# A helical minibinder and the surface of an SH3b domain

The target was an SH3b domain-containing protein from Aeromicrobium. Its site was a patch of strands and neighboring loops, where aromatic and aliphatic side chains lay among polar groups.

Target sequence: MAVGALVAVGPTTAGPAVAANDCTAPRWDVHPDLISTGTFSWGDGTAIRTAGYNDCTIVGRGYPNQGIDVHCSRQNDNGVWWVYARNTSTGKAGWASYSAVYTSGSVLPPRCS

Starting binder, 69 residues: QSRAERFLDSNVFSSFPEAQREMKREFEALVAARKAALGPAAPSDAEVLEEYERLFSELLELWQERQQQ

This is the structural model for those sequences.
């Protein structure tokens, strides 16, 4: 319900850019050099974003019947765990909230470094 | 004691996916109850999402810590 449907209103609001997290910082660059091993699946419509914040641009989505390759994990400045992952069905890669993916294997992928 | 700590102390789970699913269910019920009680004064969808993400992250860290004990 609430966790899968929320869209931040920040970019469409006429006021100051109050929700502009650091969506382009080097620490959120692609991390293809780490490979996680484990069984993961997308939640329904999981946003794949440019960085590990909910106001960063969505570049793709994942769905339960699509493939996922989880590379590594990282906490954002608010203590929230995100994973760098690729949708192997669409080729889209980026950051997804770990709360929006599921695992039957390893609980936490290697940290991105 | 944090919400994640109370959740894990009050329940027995055989796996993290099981704990994750049950925590999500309880959180969604809490959100629904708040919305019924508070109406427009209830936390926004964006605030709810961030609250859930923080709760999930706390649960994950606590689960891993306890598995290493």
């Amino acid at each position: 319900m609430a966790v899968g449907a929320l869209v931040a209103v920040g970019p469409t609001t006429a006021g100051p850019a109050v929700a502009a997290n650091d969506c382009t910082a080097p620490r959120w660059d692609v991390h293809p050099d780490l490979i996680s091993t484990g069984t993961f699946s997308w939640g329904d419509g999981t946003a794949i974003r440019t960085a590990g914040y909910n106001d960063c641009t969505i570049v793709g989505r994942g769905y339960p019947n699509q493939g996922i390759d989880v590379h590594c994990s990282r906490q954002n400045d608010n203590g929230v765990w995100w994973v760098y992952a690729r949708n192997t069905s669409t080729g889209k890669a980026g950051w997804a909230s770990y709360s929006a993916v599921y695992t039957s294997g390893s609980v936490l992928p290697p940290r991105c470094s | 004691q944090s919400r994640a700590e109370r959740f894990l102390d009050s329940n027995v789970f055989s796996s993290f996916p099981e704990a994750q699913r049950e925590m999500k269910r309880e959180f969604e019920a809490l959100v629904a109850a708040r919305k019924a009680a508070l109406g427009p004064a209830a936390p926004s969808d964006a605030e709810v999402l961030e609250e859930y993400e923080r709760l999930f992250s706390e649960l994950l860290e606590l689960w891993q810590e306890r598995q290493q004990q």

The binder met this patch mainly with helix 3, assisted by helix 2. Each mutant was made from and compared with the parent sequence, meaning the best design up to that point. All structures and changes in binding came from prediction, and none from measurement.

## Helices 2 and 3

The first mutant changed binder phenylalanine 16 to methionine and phenylalanine 56 to leucine, and predicted affinity decreased sharply. Phe16 in helix 2 had rested on target Val107, and Phe56 in helix 3 on target Tyr98 and Ser99. The mutant could not be placed reliably. Both replacements were still hydrophobic, so ring shape may have mattered at one or both positions.

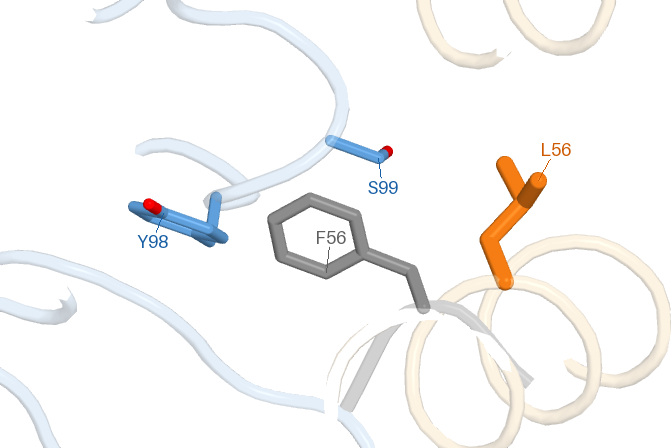
Phenylalanine 56 to leucine, with the old side chain in gray, the new one in orange, and target Tyr98 and Ser99 in blue. The close-ups each come from a single predicted structure, whose polar contacts are dashed; the text counts only contacts that most of the models share.

Swapping lysine 24 to glutamate in helix 2 was strongly disfavored by the calculation. Lys24 had made no lasting contact with the target, yet reversing its charge left the binding mode uncertain. No lost contact at this position explained the result.

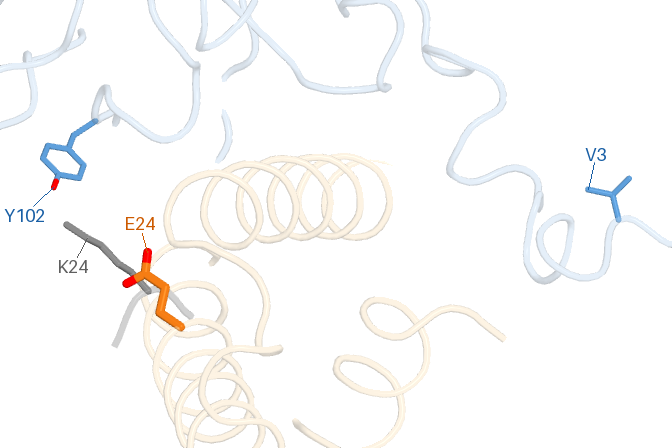
Lysine 24 to glutamate, shown with target Val3 and Tyr102.

In helix 3, glutamate 61 to isoleucine and glutamine 64 to isoleucine were together predicted to be very harmful. Glu61 had hydrogen-bonded to target Gln75 and Trp81 while lying against the tryptophan, and Gln64 had touched target Val107 and Leu108. No dependable complex emerged. An isoleucine side chain cannot form hydrogen bonds, which suggested a cost at position 61, although the swaps were not separated.

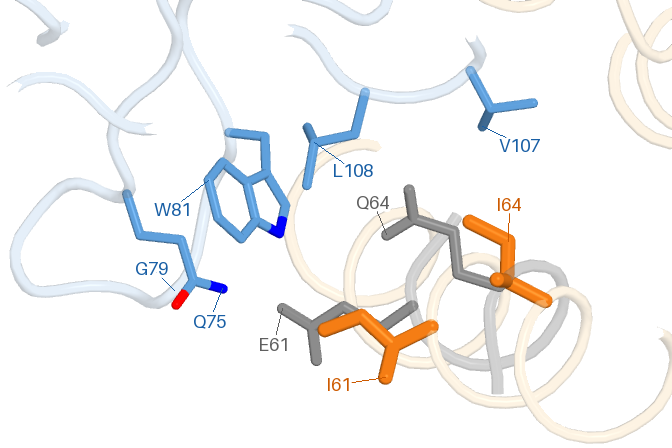
Glutamate 61 and glutamine 64 to isoleucine, overlaid on the parent pose near target Gln75, Trp81, Val107 and Leu108.

Changing lysine 24 to valine gave a mutant far inferior by the score. Neither residue held a steady target contact, but binder Phe16, Leu60 and Gln64 all lost their packing against target Val107. Valine branches close to the backbone and suits helices poorly, so an indirect effect through helix 2 was possible, though that would not explain the glutamate result.

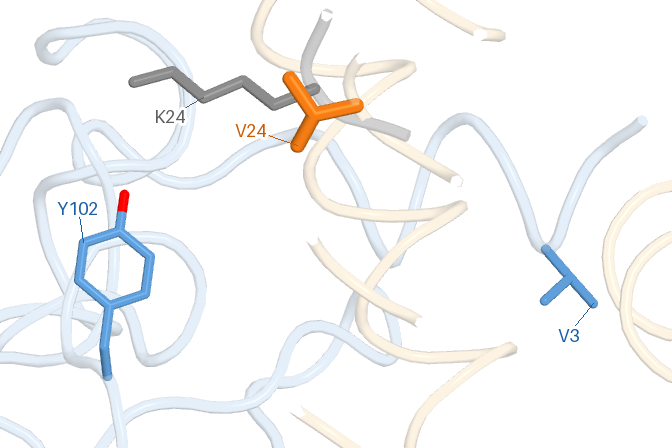
Lysine 24 to valine, shown with target Val3 and Tyr102.

## The amino terminus and the contact helices

With arginine 3 to tyrosine in helix 1, predicted affinity increased, and this mutant became the parent sequence. Neither side chain engaged the target steadily, so direct contacts did not explain the gain. The binder shifted, and its Phe16, Leu60 and Gln64 left target Val107. The same contacts had vanished in the valine mutant, so their loss alone was evidently a poor guide to the outcome.

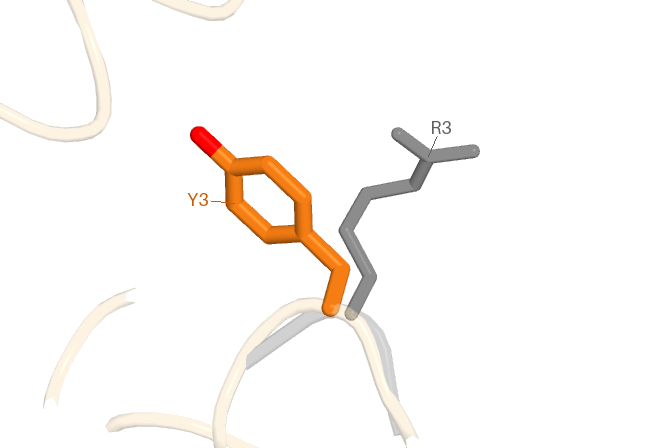
Arginine 3 to tyrosine, with no target residue near enough to draw.

Glutamate 5 to valine, paired with serine 57 to alanine, was heavily disfavored by the calculation. Glu5 in helix 1 had no regular target partner, whereas Ser57 in helix 3 had hydrogen-bonded to the backbone of target Trp81. The mutant's placement was unreliable. Alanine lacks the hydroxyl for that bond, a plausible cause, but valine might also have disturbed helix 1.

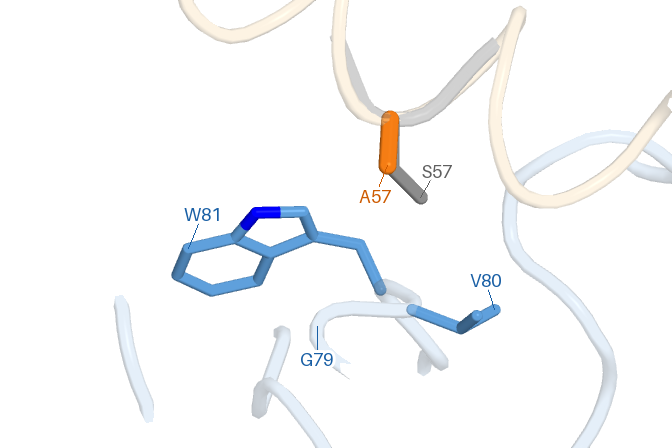
Serine 57 to alanine, overlaid on the parent pose beside target Gly79, Val80 and Trp81.

The next mutant combined serine 2 to arginine with tyrosine 52 to alanine and was greatly inferior by the score. Ser2 lay in a loop without sustained target contact, while Tyr52 in helix 3 had leaned on target Ser99. No convincing bound arrangement remained. Trimming the ring to a methyl group probably removed useful packing, though the added charge could have contributed.

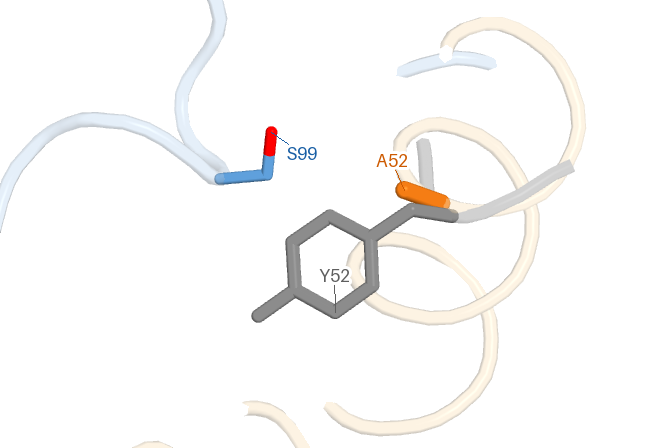
Tyrosine 52 to alanine, overlaid on the parent pose beside target Ser99.

When glutamine 1 to tryptophan accompanied proline 17 to asparagine, predicted affinity decreased steeply. The terminal residue had no steady target contact in either form. In helix 2, Asn17 kept the proline's packing against target Thr103 and added a hydrogen bond to its backbone. These contacts did not account for the loss, and showed that an extra hydrogen bond need not improve a design.

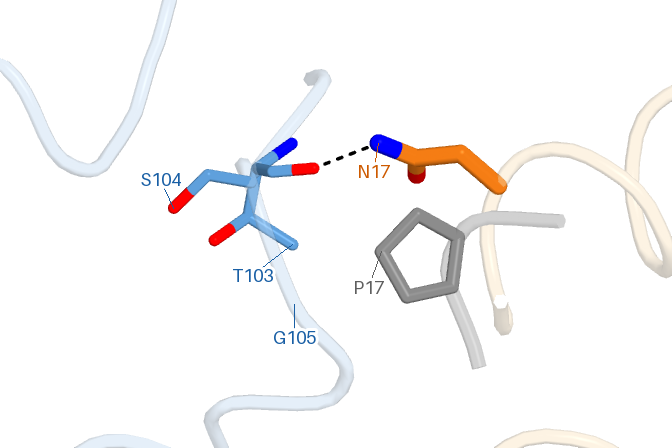
Proline 17 to asparagine, near target Thr103, Ser104 and Gly105.

## Around target Tyr102, Trp81 and Leu108

Proline 17 to leucine and glutamine 64 to isoleucine were jointly predicted to be helpful, and both were carried into the parent sequence. The binder moved, and Leu17 lay against target Tyr102 where proline had met Thr103. Ile64 retained the glutamine's contact with target Leu108. Leucine on an aromatic ring and isoleucine on a leucine were both reasonable hydrophobic pairings, and either could have supplied the gain. The acceptance of Ile64 also pointed toward position 61 as the trouble in the earlier double isoleucine mutant.

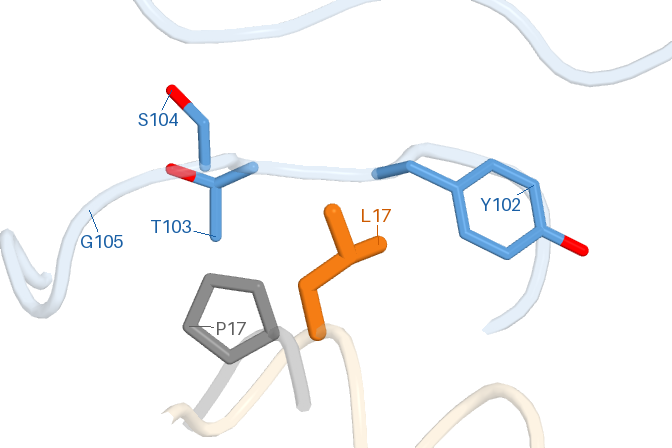
Proline 17 to leucine, near target Tyr102, Thr103, Ser104 and Gly105.

On its own, serine 57 to valine caused a large decrease in predicted affinity. The serine had bonded to the backbone of target Trp81, and the mutant had no trustworthy placement. Valine removed the hydroxyl and added branched bulk, so this position appeared to need a small polar side chain.

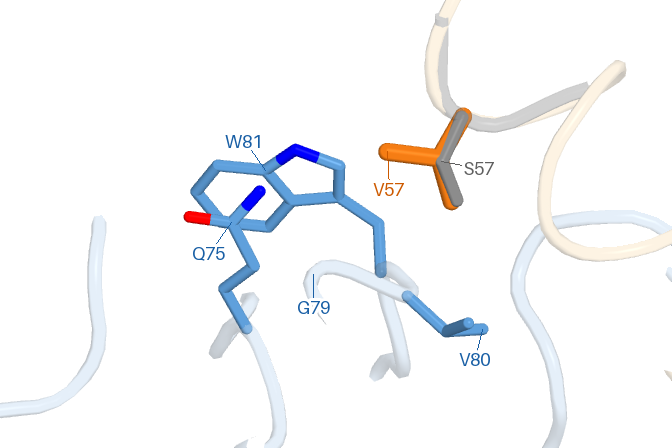
Serine 57 to valine, overlaid on the parent pose near target Gln75, Gly79, Val80 and Trp81.

A mutant carrying leucine 17 to tyrosine and leucine 49 to asparagine was inferior by the score. Tyr17 reached target Thr103 and Ser104 as well as Tyr102. In helix 3, however, Asn49 only grazed target Asn54, against which the leucine had packed. The loss there may have outweighed the wider contact, or tyrosine may itself have fitted less well.

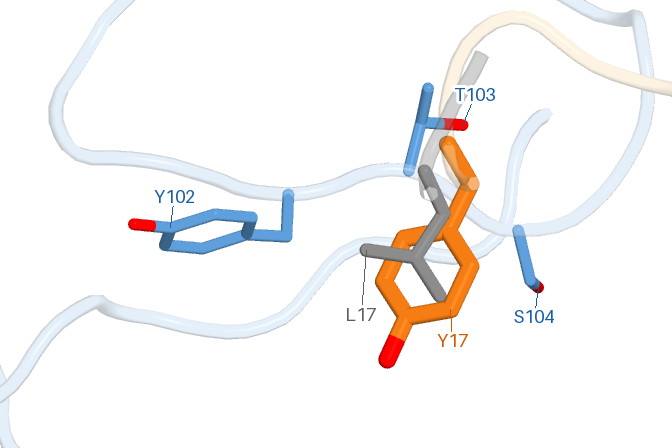
Leucine 17 to tyrosine, beside target Tyr102, Thr103 and Ser104.

Methionine 23 to phenylalanine with isoleucine 64 to glutamine was predicted to be harmless but of no clear benefit, so the parent sequence stood. Position 23 in helix 2 formed no persistent target contact with either residue, and Gln64 touched target Leu108 as isoleucine had. Unless the swaps offset each other, position 64 accepted both side chains, hinting that Leu17 mattered more in the earlier gain.

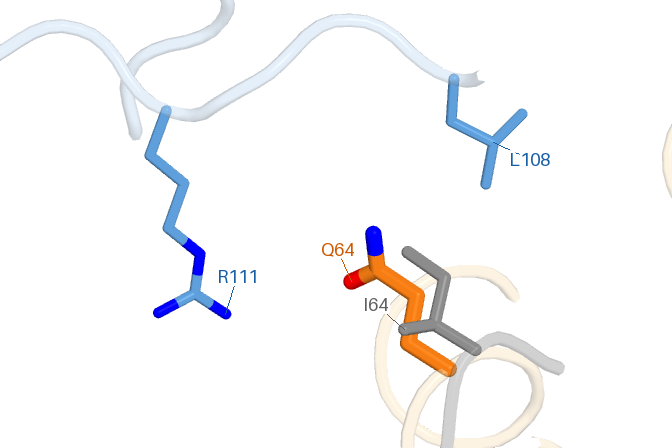
Isoleucine 64 to glutamine, shown with target Leu108 and Arg111.

The calculation strongly disfavored lysine 24 to leucine combined with glutamate 61 to lysine. Lys24 had merely brushed target Tyr102, while Glu61 had packed against target Trp81 and hydrogen-bonded to it and to Gln75. The new complex was too uncertain to interpret. Lysine cannot accept hydrogen bonds as a carboxylate does, but replacing Lys24 alone had already been costly twice, so either swap could have been responsible.

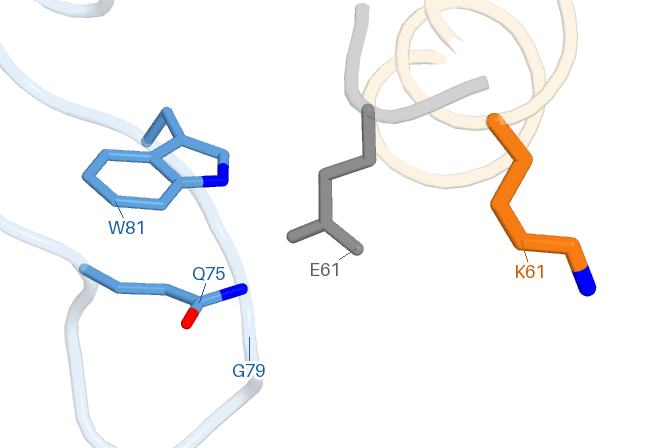
Glutamate 61 to lysine, overlaid on the parent pose near target Gln75, Gly79 and Trp81.

## The side facing target Asn54

The single swap of glutamate 53 to leucine in helix 3 was predicted to be severely harmful. Glu53 had hydrogen-bonded to target Asn54 and Ser97 and rested on Val80, whereas the mutant found no well-defined position. Leucine could in principle have matched the valine, but it offered nothing to the polar partners, which likely explained the loss.

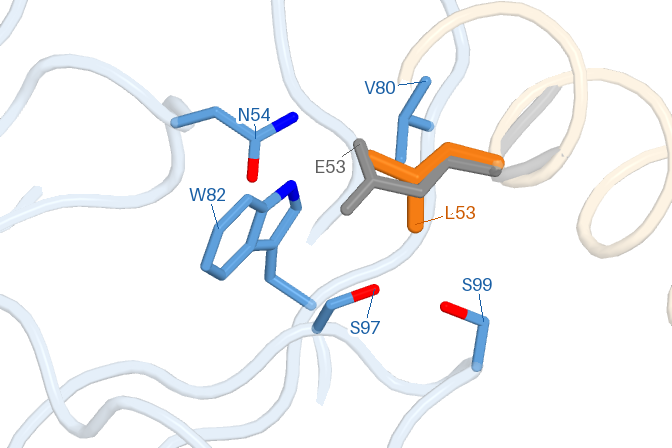
Glutamate 53 to leucine, overlaid on the parent pose among target Asn54, Val80, Trp82, Ser97 and Ser99.

After leucine 17 to proline and leucine 49 to glutamate, predicted affinity decreased. Position 17 moved from target Tyr102 back to Thr103, Glu49 scarcely reached target Asn54, and binder Glu53 lost its hydrogen bond to target Ser97. A new negative charge one helical turn from Glu53 may have unsettled it. Both polar replacements of Leu49 had thus loosened the same contact, but each came with a swap at position 17.

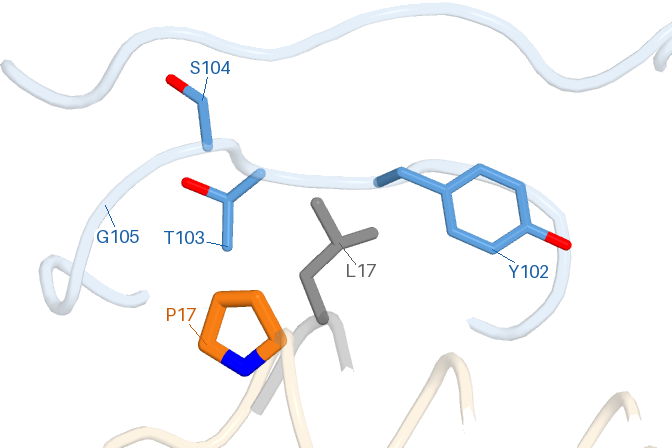
Leucine 17 to proline, near target Tyr102, Thr103, Ser104 and Gly105.

## Along target Tyr98 to Tyr102

Glutamine 20 to aspartate together with serine 57 to threonine proved far inferior by the score. From helix 2, Gln20 had hydrogen-bonded to the backbone of target Ser99 and Val101 and lain against Tyr102. The shorter Asp20 only skimmed Val101 and Tyr102. Thr57 touched target Trp81 without the serine's backbone bond. In the shifted complex, binder Lys24 gained a bond to the backbone of target Ser99, while binder Glu61 lost its packing on Trp81. Too little reach at position 20, too much bulk at 57, or both could have been the cause.

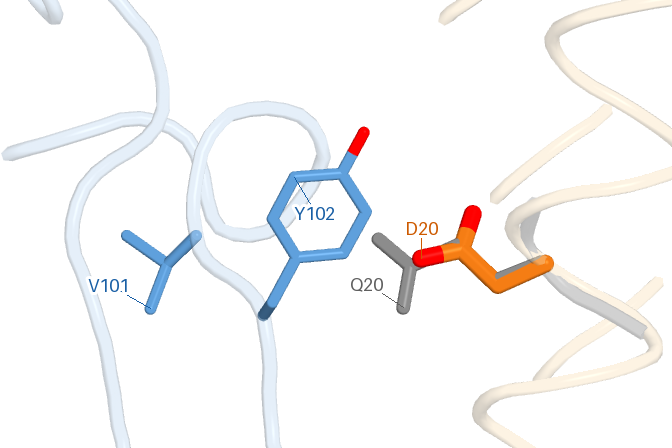
Glutamine 20 to aspartate near target Val101 and Tyr102, with the parent binder overlaid on the new pose.

Pairing glutamine 20 to valine with leucine 60 to methionine decreased predicted affinity greatly. Leu60 in helix 3 had sat against target Trp81 and Tyr98, and Gln20 had held the target backbone at Ser99 and Val101. The mutant yielded no reliable arrangement. Valine's side chain could not supply those bonds, and flexible methionine may have fitted the aromatic pair less snugly.

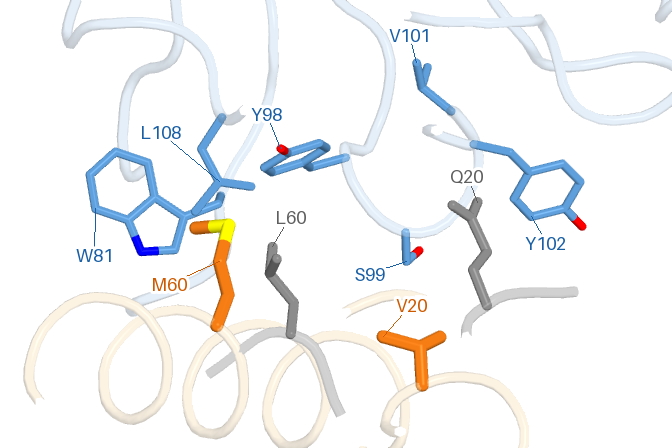
Leucine 60 to methionine and glutamine 20 to valine, with target Trp81, Tyr98, Ser99, Val101 and Tyr102.

Leucine 17 to phenylalanine plus phenylalanine 56 to tyrosine was disfavored by the calculation by a wide margin. Leu17 had covered target Tyr102, and Phe56 target Tyr98 and Ser99, but the new contacts could not be established. A hydroxyl buried at position 56 without a partner would have been costly, although the larger ring at 17 was also a possible cause.

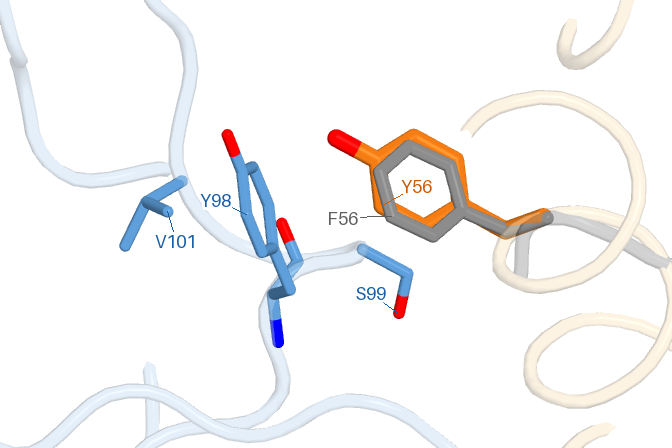
Phenylalanine 56 to tyrosine, overlaid on the parent pose beside target Tyr98, Ser99 and Val101.

## The whole interface

The best design carried arginine 3 to tyrosine, proline 17 to leucine and glutamine 64 to isoleucine. It was far superior to the start by the score, and its interface was predicted with confidence.

Final binder: QSYAERFLDSNVFSSFLEAQREMKREFEALVAARKAALGPAAPSDAEVLEEYERLFSELLELWIERQQQ

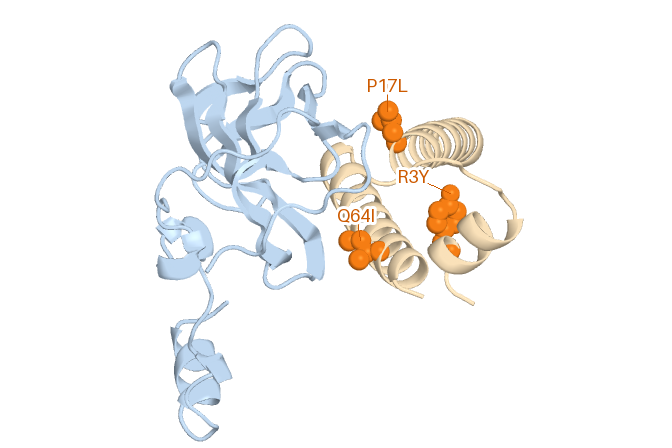
The final complex, with the target in pale blue, the binder in pale orange, and side chains that differ from the start as orange spheres.

The predictions favored a binder whose helix 3 interleaved packing with specific hydrogen bonds. Its Tyr52, Phe56 and Leu60 covered the target surface formed by Ser99, Tyr98 and Trp81. Glutamate at 53 reached target Asn54 and Ser97, a small serine at 57 bonded to the backbone of target Trp81, and glutamate at 61 engaged target Gln75 and Trp81. Among these positions, only 53 and 57 were tested by single swaps.

In helix 2, the calculations preferred a glutamine at 20, long enough to reach the target backbone, and leucine at 17 against target Tyr102. In helix 3, leucine seemed to suit position 49 beside target Asn54, while position 64 tolerated isoleucine or glutamine against target Leu108. Binder Tyr3 and Lys24 were also favored despite little or no direct contact. By these predictions, the things to avoid were hydrophobic replacements for the hydrogen-bonding residues, extra bulk at 57, loss of Lys24 and, less certainly, changes to the rings at 52 and 56.